The target is a PaaI family thioesterase from a Dehalococcoidales bacterium.

Target sequence: MPTSKENKEQQISLLTDKIKTEPITSFLQSEILEISEGYSRVSLVMRPEFQNFHGIVFGGIIMSLADQAFGSASNSMAYPSVASNLNVYFIASAKVGDTLTAEGRVIKSGRKAGFTEVTVVNQDNKLVARATGVTIPTKQGE

Starting minibinder: FNVDGVDVEIEIIEDNGKIVYLQVKLKAKGVEDEAKKLAQKIADELSKYASVNVNIVEDDDGEILIVIDALFIKSANQ

Computed backbone of the complex, before any changes:
């Protein structure tokens, strides 16, 4: 069952603090711009160590940013939730120096499963990647 | 729009006038079999032109969401 609005805001605040302090957030140096009910926005600047042997950003970095947005949005709606799958569609390459912004949006939140989408754009608002995936709420919370 | 009780939503993303990504969402309640049949037809047709992925999300309230993602270009090399 959904929590009251005040309890949801408290849950989202705790979630935001948890995500901002996760070691992966520090490792990537991503910035958690917003987490609200069913929504997230996360940015990451593409550093030289992120490039592949062609000099473009390694797809795994883009996937990691998308996964942060995916998990943040889905957990803001149904906490805790775990990913069943995440599918990432690479539309355009990213380059060192790009700022990528991932937006996560919950499309469906049910008792058995949820569905969340992510868009990743660069500083020029060009689509770099799309991601979609299924989440499974767990029983840890009531 | 609606087909046989199934709500259909389509998103198209273009680059330089060409479709690069297409998504079809099918939402239904009480007509899950019709939604699955429609999804199969759409996925089969799109598979002629694109890499297609289908996610089916069913809930215990009789609601179904089917999401068909089609990528019309090869993935960007990352």
């Amino acid at each position: 069952m959904p929590t009251s609005k005040e309890n949801k805001e408290q849950q989202i605040s705790l979630l935001t603090d948890k995500i901002k302090t996760e070691p992966i957030t520090s490792f990537l140096q991503s910035e958690i711009l917003e987490i609200s009910e069913g929504y997230s926005r996360v940015s990451l600047v593409m550093r030289p160590e992120f490039q592949n042997f062609h000099g473009i950003v390694f797809g795994g970095i883009i996937m990691s940013l998308a996964d942060q947005a995916f998990g943040s949005a889905s957990n803001s709606m149904a906490y805790p939730s775990v990913a069943s799958n995440l599918n990432v569609y690479f539309i355009a390459s990213a380059k060192v120096g790009d700022t990528l912004t991932a937006e996560g949006r919950v499309i469906k939140s049910g008792r058995k499963a949820g569905f969340t989408e992510v868009t990743v754009v660069n500083q020029d608002n060009k689509l770099v990647a799309r991601a979609t995936g299924v989440t499974i709420p767990t029983k840890q919370g009531e | 729009f609606n087909v046989d009780g199934v709500d259909v939503e389509i998103e198209i993303i273009e680059d330089n006038g060409k479709i690069v990504y297409l998504q079809v969402k099918l939402k239904a309640k009480g007509v899950e079999d019709e939604a699955k049949k429609l999804a199969q037809k759409i996925a089969d047709e799109l598979s002629k032109y694109a890499s297609v992925n289908v996610n089916i999300v069913e809930d215990d309230d009789g609601e179904i969401l089917i999401v068909i993602d089609a990528l019309f270009i090869k993935s960007a090399n990352q």

All structures and outcomes here are model-based predictions, and none has been tested experimentally.

The first variant changes binder E to R at position 11, I to L at 13 and E to Y at 63. These strand residues respectively form a salt bridge with target R130, touch target L127 and pair with target K108. Is the variant predicted to bind worse than the starting design?

Result: Yes, it binds worse in the model, so the start remains the running best. Binder R11 pairs with target E117 but sits beside the like-charged R130. Binder L13 keeps its contact, while Y63 only grazes target K108. Giving up acids near these basic residues may be the cost.

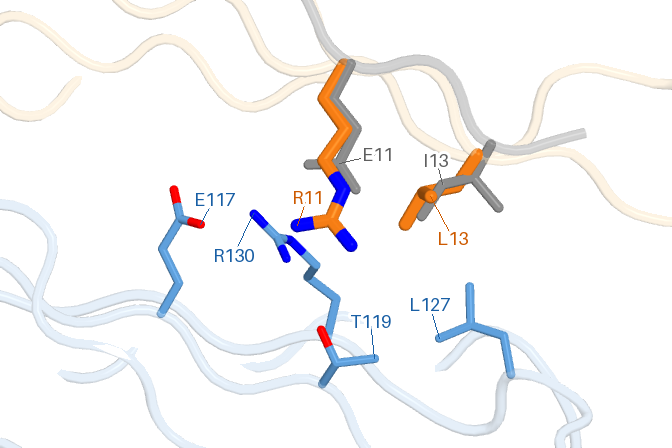
Binder positions 11 (E to R) and 13 (I to L) near target E117, L127 and R130, with old side chains gray, new ones orange and target residues blue. These views use one predicted model apiece and draw its polar contacts as dashes; only those that persist from model to model count as bonds in the text.

Next come Y to I at position 21 and Q to V at 78. Binder Y21 lies against target Y89 and R130, hydrogen bonding to the latter, while the terminal Q78 hardly reaches the target. Is this variant a poorer predicted binder than the running best?

Result: Yes, a poorer one. Binder I21 retains only packing on target R130, and V78 makes no lasting contact. Isoleucine probably cannot replace tyrosine's broad ring and hydroxyl.

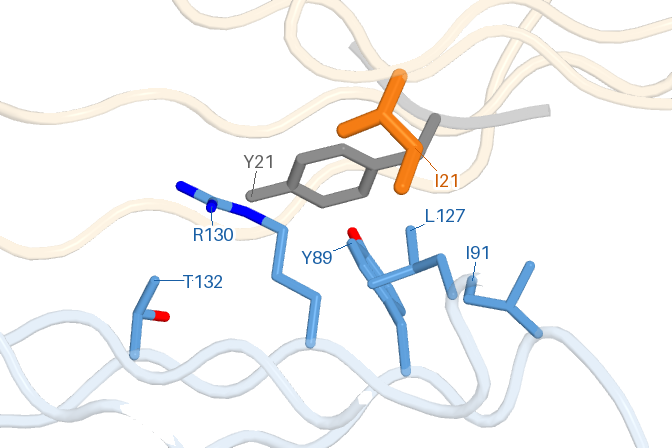
Y to I at binder position 21, with target Y89 and R130.

On the binder's fourth strand, N becomes M at position 55 and V becomes F at 57. N55 hydrogen bonds to target N85 and touches F115 and V134; V57 rests on target K108, A113 and F115. Do these edits improve predicted binding?

Result: No, they make it much worse. Binder M55 loses the hydrogen bond, and F57 loses contact with target F115. Binder D59 also lets go of target G110 and R111, suggesting that the added bulk displaces the strand.

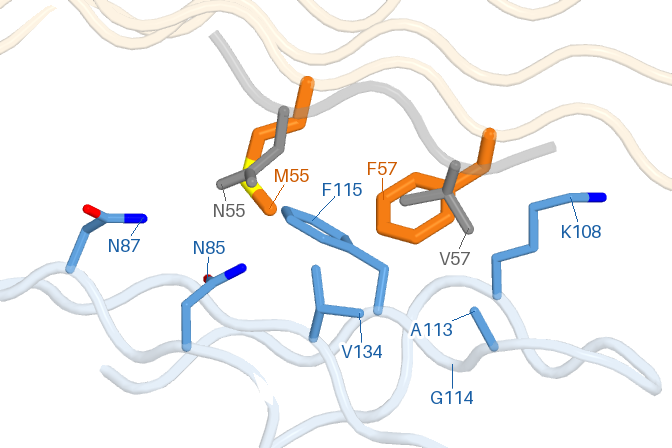
N to M at binder position 55 and V to F at 57, with target N85, A113 and F115.

On the fifth strand, V becomes R at position 67 and D becomes Y at 69. Binder V67 touches target F115, and D69 touches target Y89 and hydrogen bonds to T132. Does this confer improved recognition in the model?

Result: No, predicted recognition worsens sharply, and the binder cannot be placed reliably. No contacts are available to explain this, though two large side chains may not fit between the sheets.

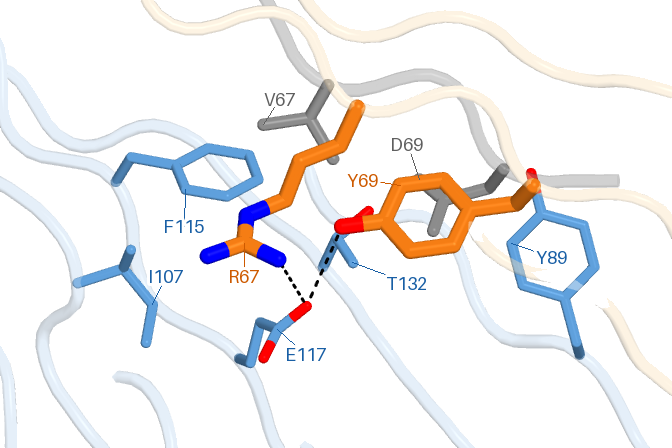
V to R at binder position 67 and D to Y at 69, with target Y89, F115 and T132.

The same strand now takes V to A at position 67 and L to S at 71. Binder V67 meets target F115, while L71 only brushes target I91. How is this variant predicted to fare against the running best?

Result: It fares better and becomes the running best. Binder A67 still touches target F115, and S71 lies against target Y89. Smaller side chains may let the sheets settle together, though neither edit can be credited alone.

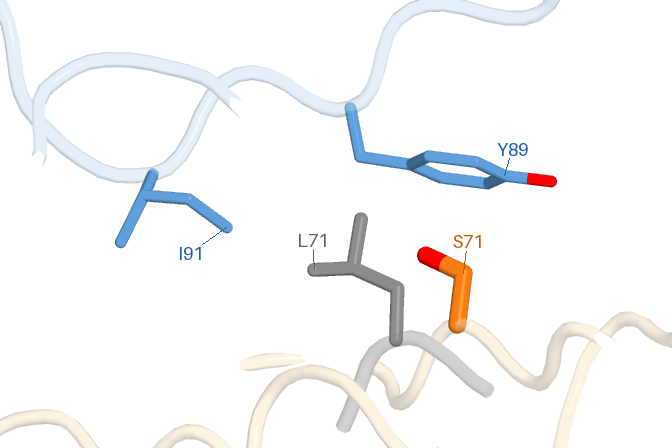
L to S at binder position 71, with target Y89 and I91.

The third strand receives Q to I at position 23 and K to F at 27. Binder Q23 hydrogen bonds to target E117, and K27 grazes target I107. Is predicted binding worse after these edits?

Result: No, it is better, and both edits are carried forward. Neither new side chain makes firm contact, but binder S51 and N53 gain backbone hydrogen bonds to target Y89. The benefit may be indirect, since both new residues favor strand structure.

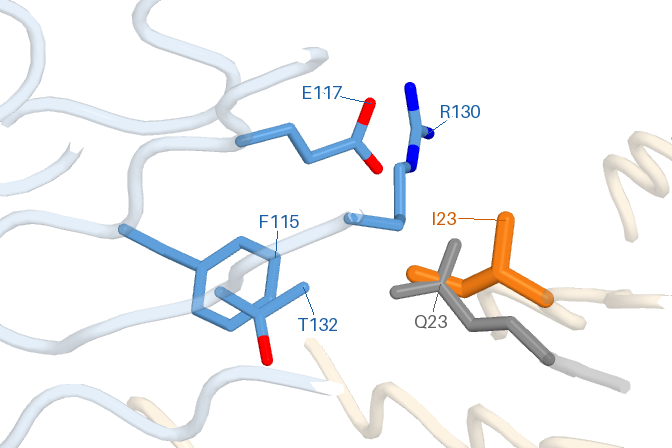
Q to I at binder position 23, with target F115, E117, R130 and T132.

Now Y becomes F at position 21, and S returns to L at 71. Both binder residues touch target Y89, and Y21 also touches target R130. Is this a poorer predicted binder than the running best?

Result: Yes, a poorer one. Both replacements keep those contacts, but binder S51 loses its backbone bond to target Y89, and binder V20 leaves target I91. The missing hydroxyls or the bulkier leucine may shift this edge of the interface.

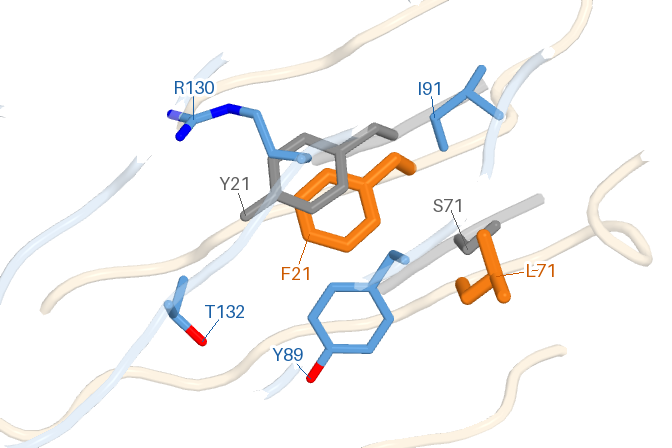
Y to F at binder position 21 and S to L at 71, with target Y89, I91 and R130.

The next edits are N to D at position 53 and N to M at 55. Binder N53 touches target N87, has a backbone bond to Y89 and hydrogen bonds to T132; binder N55 bonds to target N85. Do they improve predicted binding?

Result: No, they make it worse. Binder D53 bonds only to target N87, and M55 keeps only packing on target F115 and V134. This polar patch seems to suit amides, which both donate and accept hydrogen bonds.

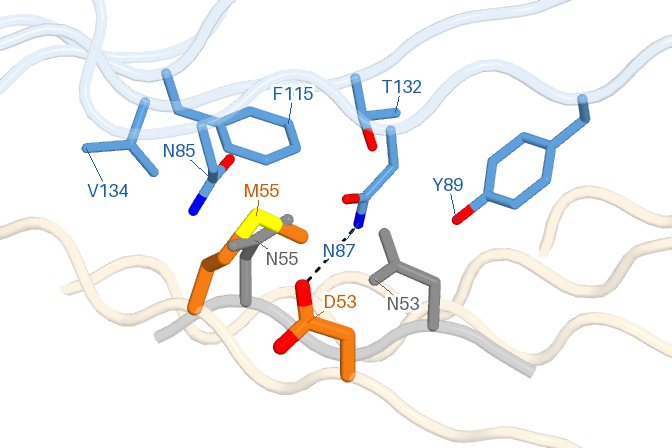
N to D at binder position 53 and N to M at 55, with target N85, N87, Y89 and T132.

Another variant pairs Y to F at position 21 with N to G at 53. Binder Y21 covers target Y89 and R130, while N53 engages target N87, Y89 and T132. Does predicted recognition improve?

Result: No, it worsens greatly. Binder F21 keeps its packing and adds target I91, but G53 retains only the backbone bond to target Y89. Glycine likely leaves a gap and loosens the strand.

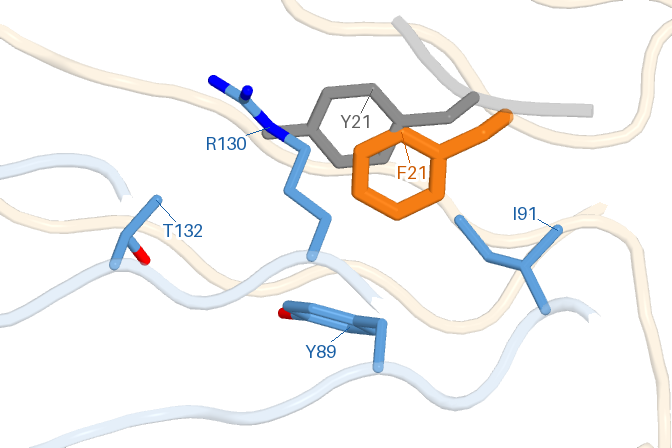
Y to F at binder position 21, with target Y89, I91 and R130.

Next, I becomes E at position 13, L becomes M at 22 and D becomes E at 59. Binder I13 touches target L127, L22 has no lasting target contact, and D59 pairs with target K108. How does this variant fare in the prediction?

Result: It fares better and becomes the running best. Binder E13 keeps target L127 and adds a salt bridge to R130, while M22 still makes no lasting contact. The longer E59 hydrogen bonds to the backbone of target R111, K112 and A113. Either acid could contribute, as both meet complementary chemistry.

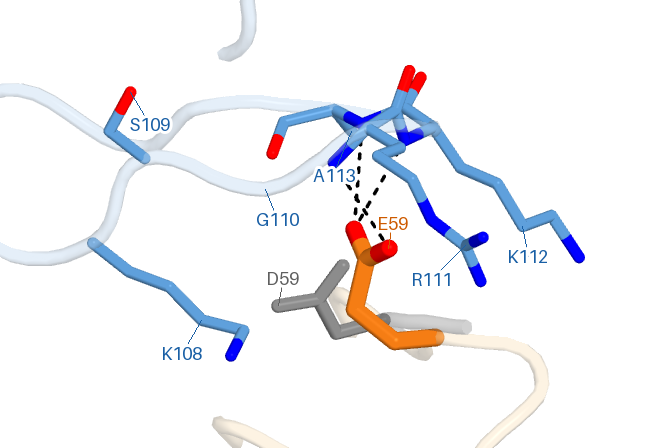
D to E at binder position 59, with target K108 through A113.

Tyrosine now enters the binder as I to Y at position 23, V to Y at 57 and L to Y at 65. I23 touches target E117, V57 and L65 share target K108 and F115, and V57 also meets target A113. Is predicted binding worse than for the running best?

Result: Yes, far worse. Each tyrosine finds contacts, and binder Y57 even bonds to the backbone of target K112, but binder K25 loses its salt bridge to target E117. The rings probably crowd a closely fitted surface.

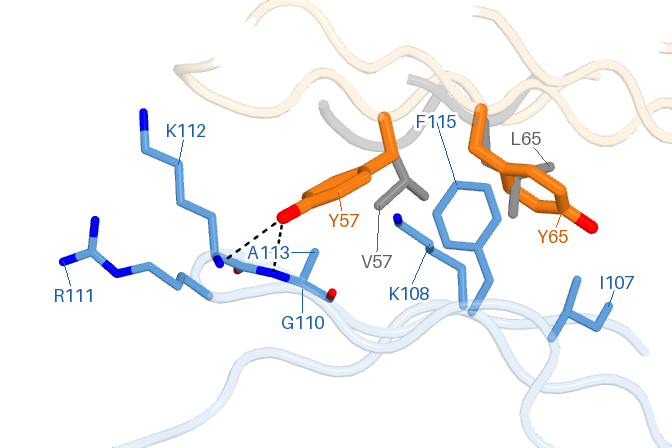
V to Y at binder position 57 and L to Y at 65, with target K108, K112, A113 and F115.

Then come K to G at position 25, V to W at 52 and I to M at 73. Binder K25 pairs with target E117, V52 skims target Y89, and the loop residue I73 rests on target I91. Is this a poorer predicted binder?

Result: Yes, a much poorer one, with no dependable bound arrangement. A lost charge pair, a glycine within a strand or the bulky tryptophan could each be responsible.

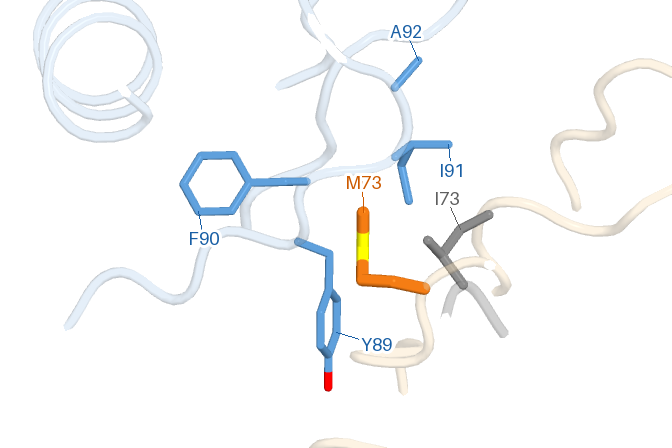
I to M at binder position 73, laid onto the earlier design's pose, with target Y89 and I91.

Consider E to F at position 58 and D to S at 69. Binder E58 hardly touches target K112, while D69 hydrogen bonds to target T132. Do these edits improve predicted binding?

Result: No, they make it worse. Binder F58 adds little, and S69 trades target T132 for a backbone bond to Y89. Binder N53 also loses its bond to target T132, so the aspartate may help organize this polar patch.

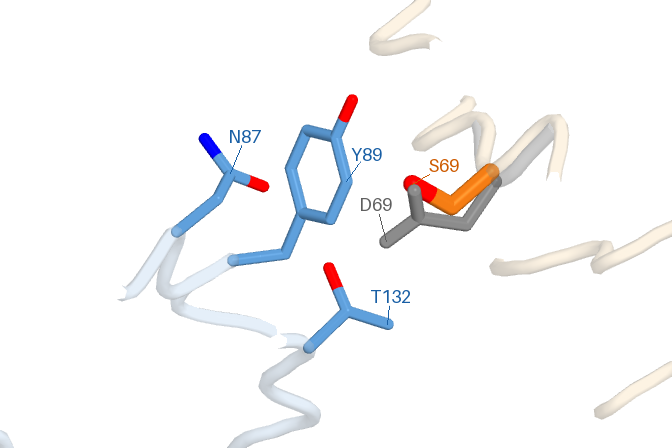
D to S at binder position 69, with target N87, Y89 and T132.

The third strand takes Y to F at position 21, I back to Q at 23 and K to R at 25. Binder Y21 touches target Y89 and R130, while I23 and K25 meet target E117, the lysine through a salt bridge. Does modelled recognition improve?

Result: No, it worsens greatly. Binder F21 keeps its packing, but Q23 and R25 both leave target E117, and binder S51 loses target Y89. Keeping the positive charge apparently does not ensure the geometry for a salt bridge.

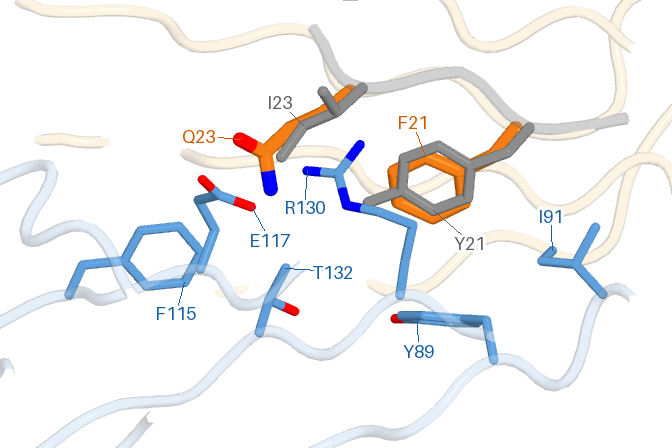
Y to F at binder position 21 and I to Q at 23, with target Y89, E117 and R130.

Now V becomes L at position 57, and A becomes Y at 76. Binder V57 sits on target K108, A113 and F115, and the loop residue A76 on target F90 and A92. How is this variant predicted to fare?

Result: About equally, and the running best stays. Binder L57 touches target A113, G114 and F115, while Y76 keeps only target F90. Position 57 seems to accept modest aliphatic growth more readily than a ring.

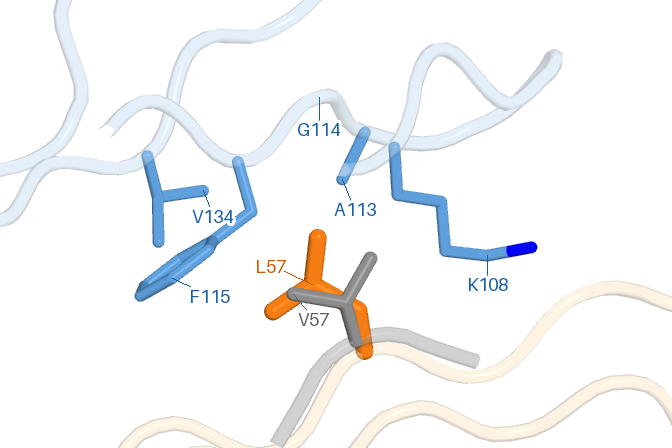
V to L at binder position 57, with target A113, G114 and F115.

Next are E to L at position 59 and E to P at 63. Binder E59 bonds to the target backbone from R111 to A113, and E63 pairs with target K108. Is predicted binding worse after these edits?

Result: No, it is about the same, and the running best is kept. Binder P63 makes no lasting contact, but L59 lies against target K108 and bonds through its own backbone to that of R111 and K112. This may compensate, suggesting that neither acid is essential.

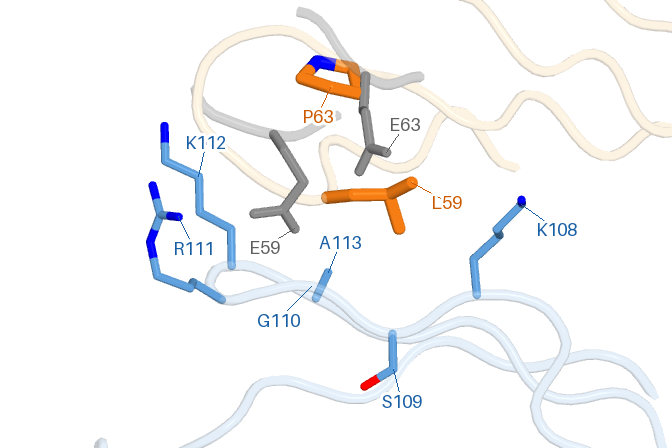
E to L at binder position 59 and E to P at 63, with target K108, R111 and K112.

Another variant combines V to W at position 52 with A to L at 67. Binder V52 grazes target Y89, and A67 touches target F115. Is it a poorer predicted binder than the running best?

Result: Yes, far poorer, and the model cannot place it with confidence. Crowding is plausible, but the cause is unresolved: both variants with W52 lose a reliable placement, as do both with a residue larger than valine at 67.

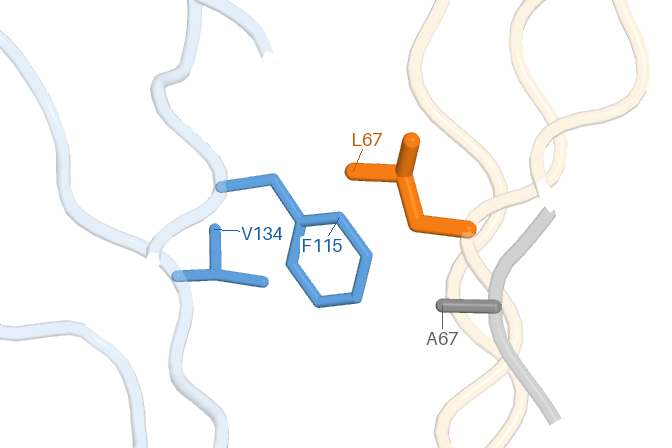
A to L at binder position 67, with target F115 and V134.

The overall best design carries I to E at position 13, L to M at 22, Q to I at 23, K to F at 27, D to E at 59, V to A at 67 and L to S at 71. It is predicted to bind far better than the start, with a confidently modelled interface.

Final sequence: FNVDGVDVEIEIEEDNGKIVYMIVKLFAKGVEDEAKKLAQKIADELSKYASVNVNIVEEDDGEILIAIDASFIKSANQ

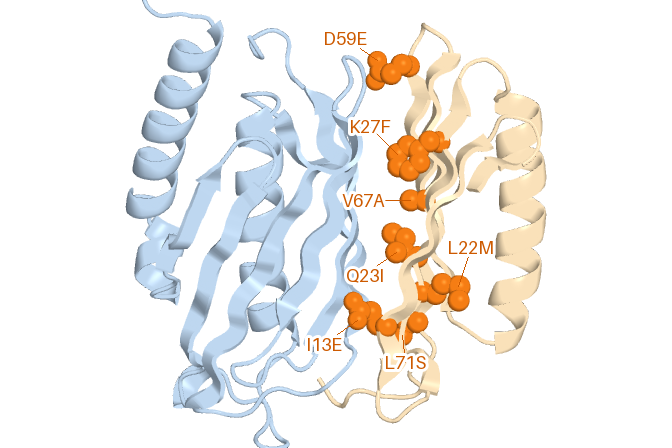
The final complex, with the target pale blue, the binder pale orange and side chains that differ from the start as orange spheres.

The predictions favor a closely fitting binder sheet over the target's strands, though the combined edits leave individual contributions uncertain. Around target F115, they favor alanine at binder position 67 and moderate aliphatic side chains at 57 and 65. The patch of target N85, N87, Y89 and T132 suits asparagines at binder 53 and 55, aspartate at 69 and serines at 51 and 71, with tyrosine at 21 spanning Y89 and R130.

Nearby, the favored arrangement puts acids at binder 11 and 13 against target R130, and isoleucine at 23 and lysine at 25 against target E117. Binder position 59 holds the target's R111 loop, through either a glutamate side chain or its own backbone. The predictions argue against large residues at binder 52 and 67, aromatic rings at 57, glycine at 25 or 53, and replacing Y21 or the central hydrogen-bonding side chains.